The surface covered by the binder was a mostly helical patch on a tetratricopeptide repeat protein from Campylobacter concisus, with nonpolar and aromatic side chains lying among charged ones. The minibinder, 63 residues long, met it mainly through its second and third helices. All structures and binding changes described here came from computer prediction, not from laboratory measurement.

The target sequence, possibly one domain of the protein, was: YKKGLQISKRLFGINNVEVANFYNDIGYAFLLKKDFENSIKNFQKSLATRIKVLGEIHQDTAISYYNLGVAFLEKEDYIKAFEFNSKALEIYLRICVDGSTSVAKCYANIAAICEVADEYKLAIKNYKKAYKISKKLLGNKDPMTNFYFNKISDICKTMQS

The starting binder was: VSSSDDNDNVDVDLLTEEEQRERVLRGLRRFRANAGSPGAKRRLARQREYRREQRERPPGFLQ

Structure prediction before any mutation:
């Protein structure tokens, strides 16, 4: 990844889509290693490059916000996670990309954050949106769709207490 | 005292986006203030399970 990054910078300059894609891939590799600090640094560089090249209102820019949201969730920084997931969702809805798995995962991440906040009705509302997208895109039998359905059921049981 | 007193009586479909955001942020601040409590530990355990299952899904980091 780092060698590809240097080649891309030399061929296309520091502010190009391929540089942003390399920063994203490096950020993901660090996330898998649970090196959240380096993951976030590289995702932030990807985000900054995409904003400069593509603008703030673009699908790839929203993906960078989403990836930062996931990294902050893994770090258990729920306030930052909420901010970045919400920004990704805002952009997706403005550009009418509301039927992708990334959008469903934004809703699911926000729902999980709502659970941490003891906002169980808001959690159900967001899991229902994730479920609806997943069902349409992947079908009723997909593990992702079943996961969202089971989360809604589990929260309902918690609310009975 | 329960953190859900307002939640039990609130129709969340009537809340503005700003009101929803502020409720969530307020709840997250309470969670952080109570870090290490048995309730906080149970919520963390659920969140870690959520993370594990999400990592097993294919489309997590699409460009």
């Amino acid at each position: 990844y780092k060698k590809g990054l240097q080649i891309s910078k030399r061929l296309f300059g520091i502010n190009n889509v391929e540089v942003a894609n390399f920063y994203n891939d490096i950020g993901y590799a660090f996330l898998l290693k649970k090196d959240f600090e380096n993951s976030i640094k590289n995702f932030q560089k990807s985000l900054a490059t995409r904003i400069k090249v593509l603008g703030e209102i673009h699908q790839d820019t929203a993906i960078s916000y989403y990836n930062l949201g996931v990294a902050f969730l893994e770090k258990e920084d729920y306030i930052k996670a909420f901010e970045f997931n919400s920004k990704a969702l805002e952009i997706y809805l403005r550009i009418c990309v509301d039927g992708s798995t990334s959008v469903a995962k934004c809703y699911a991440n926000i729902a999980a954050i709502c659970e941490v906040a003891d906002e169980y009705k808001l959690a159900i509302k967001n899991y229902k949106k994730a479920y609806k997208i997943s069902k349409k895109l992947l079908g009723n039998k997909d593990p992702m769709t079943n996961f969202y359905f089971n989360k809604i059921s589990d929260i309902c049981k918690t609310m009975q207490s | 005292v329960s953190s859900s007193d307002d939640n039990d009586n609130v129709d969340v479909d009537l809340l503005t986006e700003e009101e929803q955001r502020e409720r969530v942020l307020r709840g997250l601040r309470r969670f952080r203030a109570n870090a290490g409590s048995p309730g906080a530990k149970r919520r963390l355990a659920r969140q870690r399970e959520y993370r594990r299952e999400q990592r097993e899904r294919p489309p997590g980091f699409l460009q």

Each design added a mutation to the baseline, meaning the best binder up to that point.

The first mutation, R43K, replaced an arginine in binder helix 3 that lay against target V116 and formed a salt bridge with D118. The calculation favored the change, and it became part of the baseline. Lysine kept both interactions and added a hydrogen bond to the V116 backbone, which may explain the gain, although binder Y50 lost its bond to the backbone of target A108.

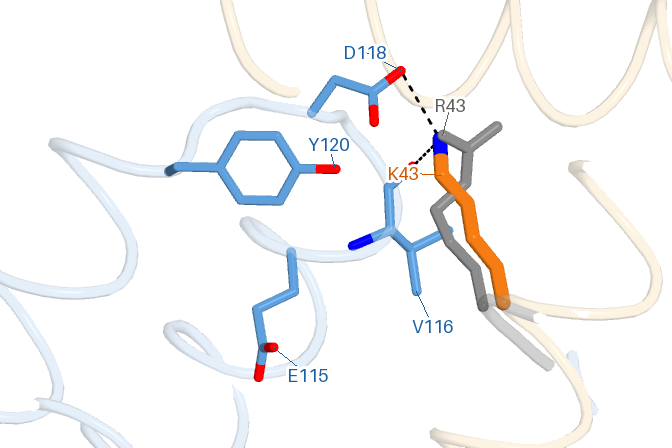
R43K, with the old side chain in gray, the new one in orange, and target E115, V116, D118 and Y120 in blue. Dashes in these pictures mark polar contacts in a single prediction; the discussion ignores those that don't recur across predictions.

P59L changed a binder loop proline that had no consistent contact with the target. Predicted binding was essentially unchanged, so proline stayed. The leucine's backbone hydrogen-bonded to target K105, but a bond from a presumably mobile tail may be worth little.

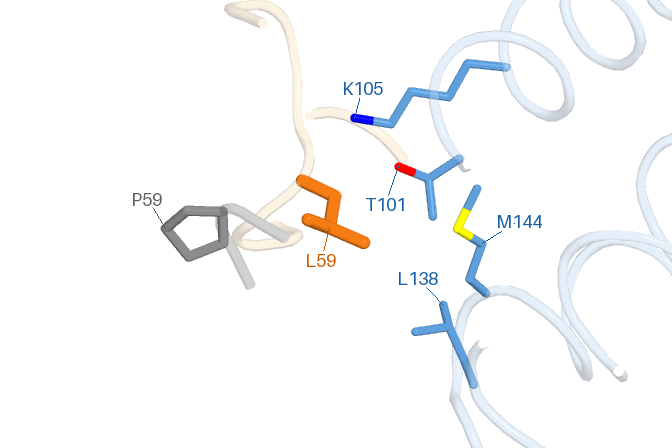
P59L near target T101, K105, L138 and M144, with the old binder overlaid on the new pose.

In binder helix 2, L25A shortened a leucine that rested on target F82. The calculation neither favored nor disfavored it, and the baseline stood. Alanine made no lasting contact, and binder L28 also left F82, while binder Y50 gained backbone bonds to target A108 and N109. Either this packing mattered little or the gains offset its loss.

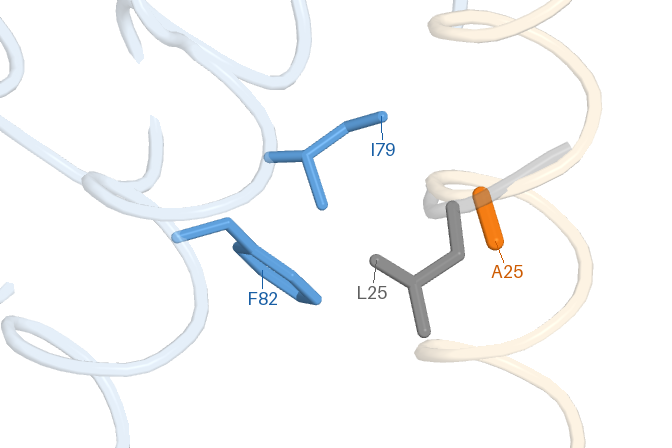
L25A beside target I79 and F82.

G27Y put tyrosine in place of a helix 2 glycine that only grazed target A117. The design was expected to reduce affinity sharply and was dropped. The ring lay against A117, and binder L28 lost target F82. That same loss had been tolerated in L25A, so a likelier cause was crowding where the helix passed close to the target, though the contacts alone did not establish this.

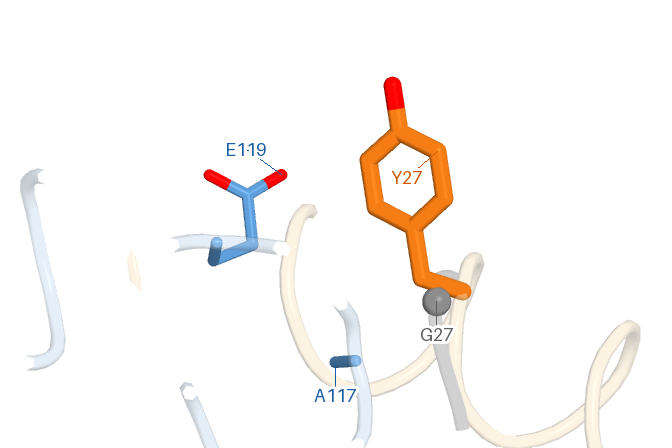
G27Y with target A117 and E119.

D8S altered a helix 1 aspartate that had a backbone hydrogen bond with target K121. Expected affinity held level, and the mutation was not kept. Serine preserved the bond, and binder V10 added another to K121. An interaction made through the backbone plausibly depended little on the side chain.

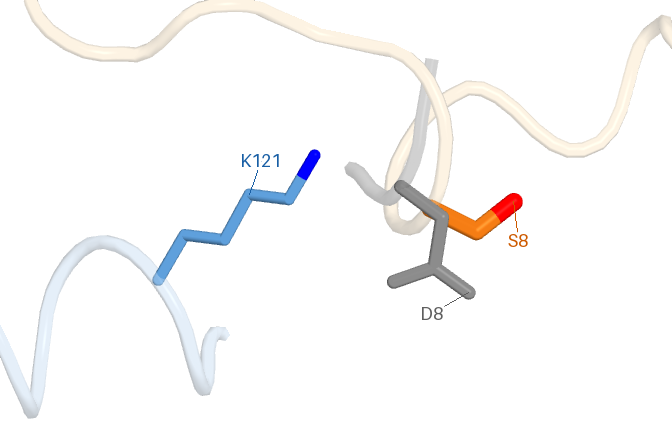
D8S next to target K121.

The next design, F31V, replaced a helix 2 phenylalanine nestled against target Y78 and V116. It was predicted to diminish binding, so phenylalanine remained. Valine touched V116 but not Y78, and binder L28 and L44 lost target F82 and E76, respectively. New polar contacts, including a salt bridge from binder R30 to target D118, apparently could not make up for the missing aromatic packing.

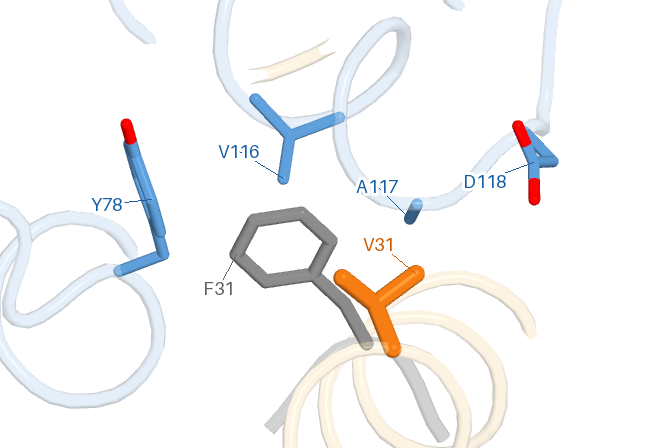
F31V among target Y78, V116, A117 and D118.

R23L exchanged a helix 2 arginine that lay along target E119 and paired with its charge. The calculation was indifferent, and the baseline kept arginine. Leucine contacted target E119 and L122, while binder Y50 gained backbone bonds to target A108 and N109. Exposed salt bridges compete with water, which may be why this one was replaceable.

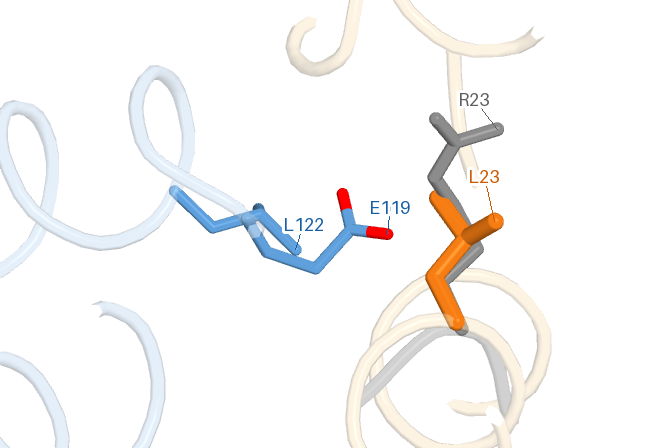
R23L with target E119 and L122.

In helix 3, Q47M changed a glutamine that, in the baseline, leaned on target V116. This mutation was predicted to boost binding and was carried forward alongside R43K. Methionine settled among target L73, Y78, A112 and I113, and its flexible, nonpolar chain probably suited that hydrophobic cluster better than an amide did. Binder Y50 also regained backbone bonds to target A108 and N109, but these had appeared in neutral designs too, making the new packing the likelier explanation.

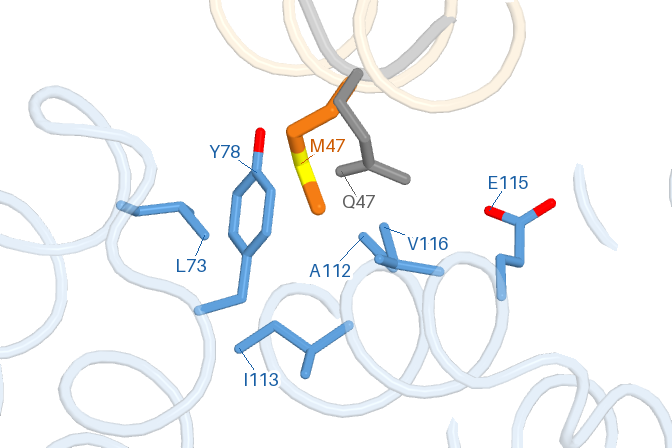
Q47M amid target L73, Y78, A112, I113 and V116.

F61Y added a hydroxyl to a binder loop phenylalanine that had no stable target partner in the baseline. Computed binding stayed about the same, and the change was set aside. Tyrosine found no partner either, and a salt bridge arising between binder R57 and target D142 brought no evident benefit.

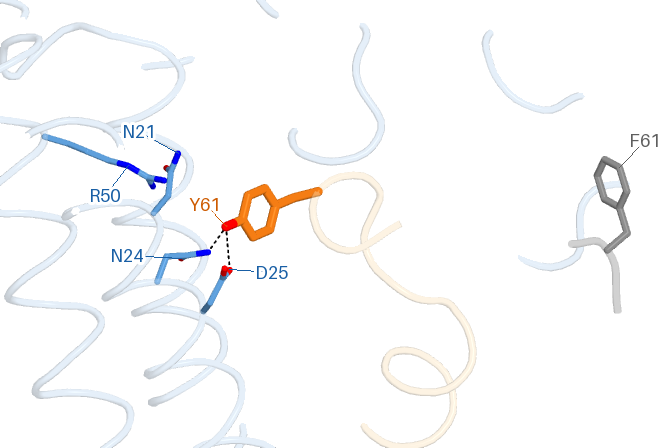
F61Y near target N21, N24, D25 and R50, with the old binder overlaid on the new pose.

F31R returned to the binder phenylalanine that sat against target Y78 and V116. The calculation strongly disfavored this design, and it was discarded. Arginine touched V116, hydrogen-bonded to its backbone and formed a salt bridge with target D118, but did not contact Y78. Binder K43 lost its own bond to V116, and binder L44 came off Y78. The arginine likely gave up useful ring packing while competing with K43 for the same polar partners.

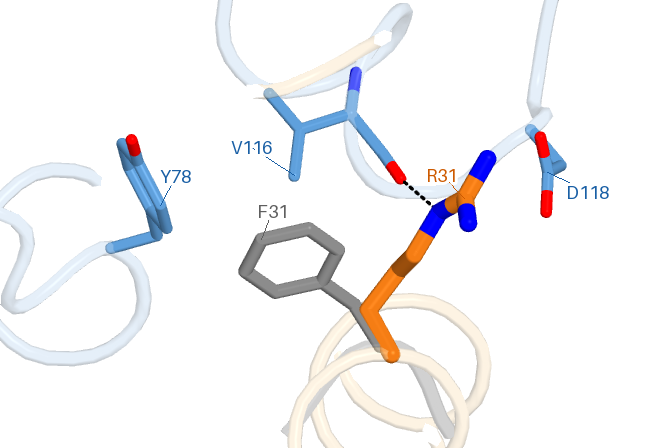
F31R with target Y78, V116 and D118.

E53A trimmed a helix 3 glutamate that touched target F147. No real shift in affinity was expected, and glutamate was retained. Alanine still reached F147, suggesting that this contact did not need the acidic group.

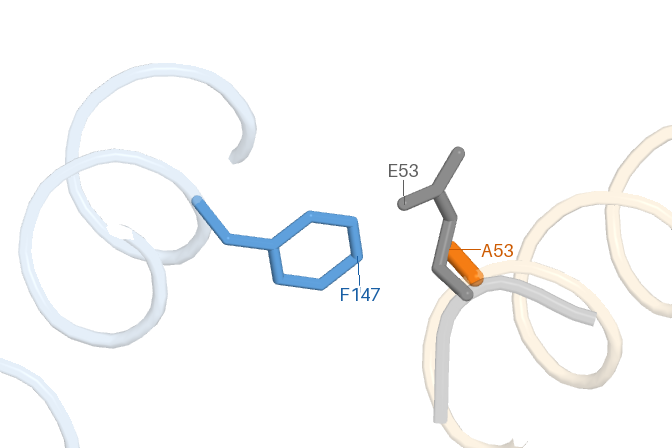
E53A beside target F147.

R57F replaced a binder loop arginine resting on target M144. Predicted binding was comparable to the baseline, which stayed in place. Phenylalanine spread over target P143, M144 and F147 and made a backbone hydrogen bond with K105, while binder Q54 bonded to target Y148. The contacts did not explain why these additions brought no gain.

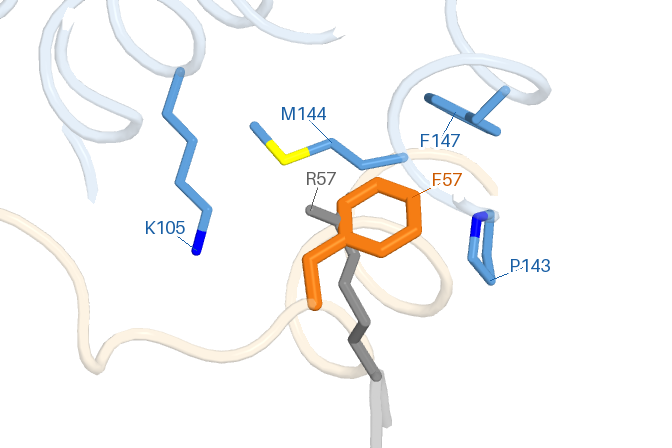
R57F among target K105, P143, M144 and F147.

With F31Y, tyrosine took over from the binder phenylalanine contacting target Y78 and V116. The calculation showed no preference, so phenylalanine was kept. Tyrosine held both contacts, although binder L44 lost Y78. Set beside valine and arginine, this suggested that position 31 needed an aromatic ring able to reach Y78.

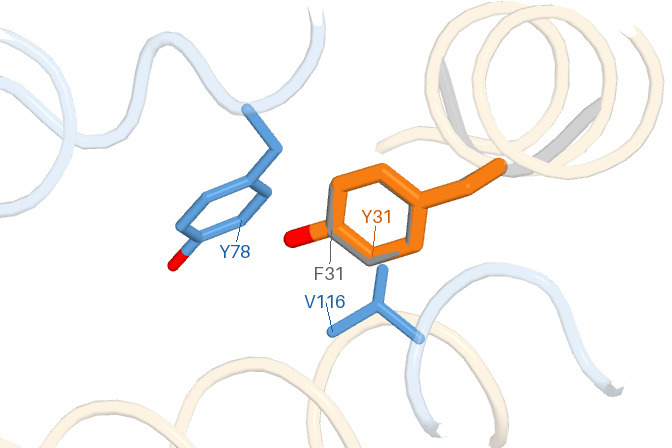
F31Y with target Y78 and V116.

Y50V changed a helix 3 tyrosine that lay against target A108, N109, A112 and F147, hydrogen-bonding to the backbones of the first two and to the N109 side chain. The mutation was expected to reduce affinity and was not adopted. Valine retained only F147, and binder M47 lost target I113, though binder Q54 and F61 picked up target F147 and Y28, respectively. The short side chain probably could not span this site, but the design did not separate the ring's contribution from the hydroxyl's.

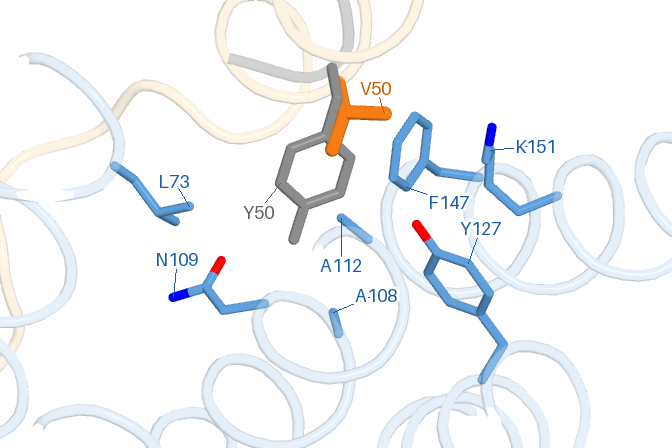
Y50V near target A108, N109, A112 and F147.

V24I enlarged a helix 2 valine in contact with target F82. It left predicted binding much as it was, and valine stayed. Isoleucine kept F82 and also reached target C114 and L122, so there seemed to be room for an extra carbon but little reward for it.

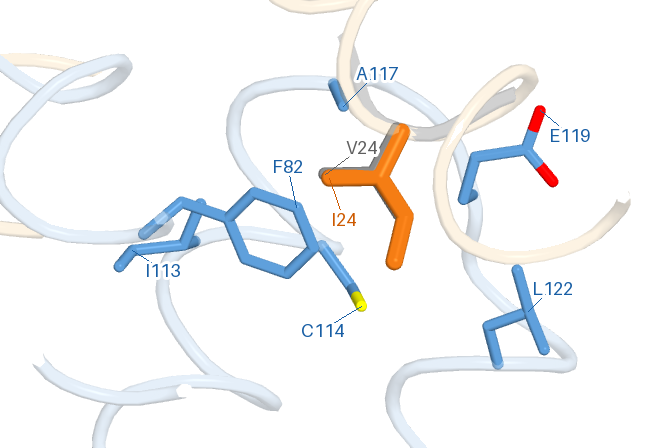
V24I with target F82, C114 and L122.

R30S replaced a helix 2 arginine that only brushed target A117 and D118. The calculation treated it as neutral, leaving the baseline unchanged. Serine made no persistent contact, consistent with a position at the margin of the interface.

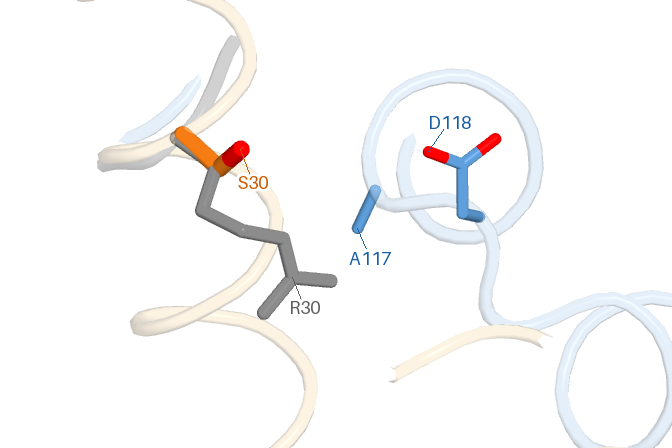
R30S near target A117 and D118.

The best design overall was R43K/Q47M, which was expected to enhance affinity over the starting binder and had a confidently predicted interface. Its sequence was: VSSSDDNDNVDVDLLTEEEQRERVLRGLRRFRANAGSPGAKRKLARMREYRREQRERPPGFLQ

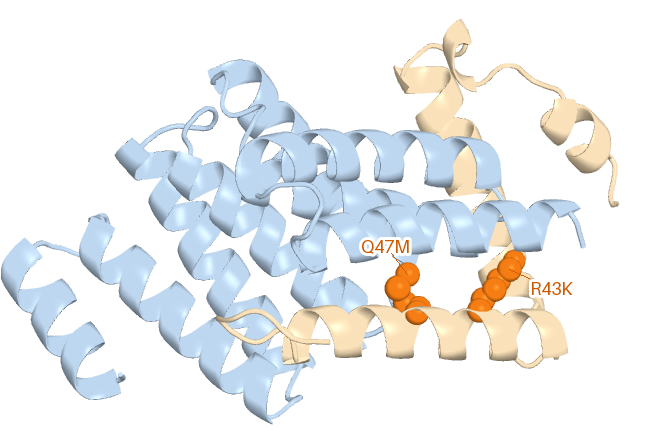
The whole final complex, with the target in pale blue, the binder in pale orange, and the R43K and Q47M side chains as orange spheres.

Taken together, the predictions favored a binder that covered the target's nonpolar patch with well-fitted side chains. At binder position 31 they favored an aromatic ring, phenylalanine or tyrosine, against target Y78 and V116. At position 47 they preferred nonpolar methionine among target L73, Y78, A112 and I113. At position 50 they favored tyrosine, which combined packing with hydrogen bonds to target A108 and N109. At position 43 they preferred lysine, pairing with target D118 and bonding to the V116 backbone. Binder L28 also lay across the patch, but it was never mutated, so its importance remained untested.

The changes to avoid, according to the predictions, were a bulky ring in place of binder G27, a small or positively charged replacement for F31, and shortening Y50 to valine. Binder positions 8, 23, 24, 25, 30, 53, 57, 59 and 61 each tolerated the one substitution tried, and extra contacts there did not by themselves improve predicted binding.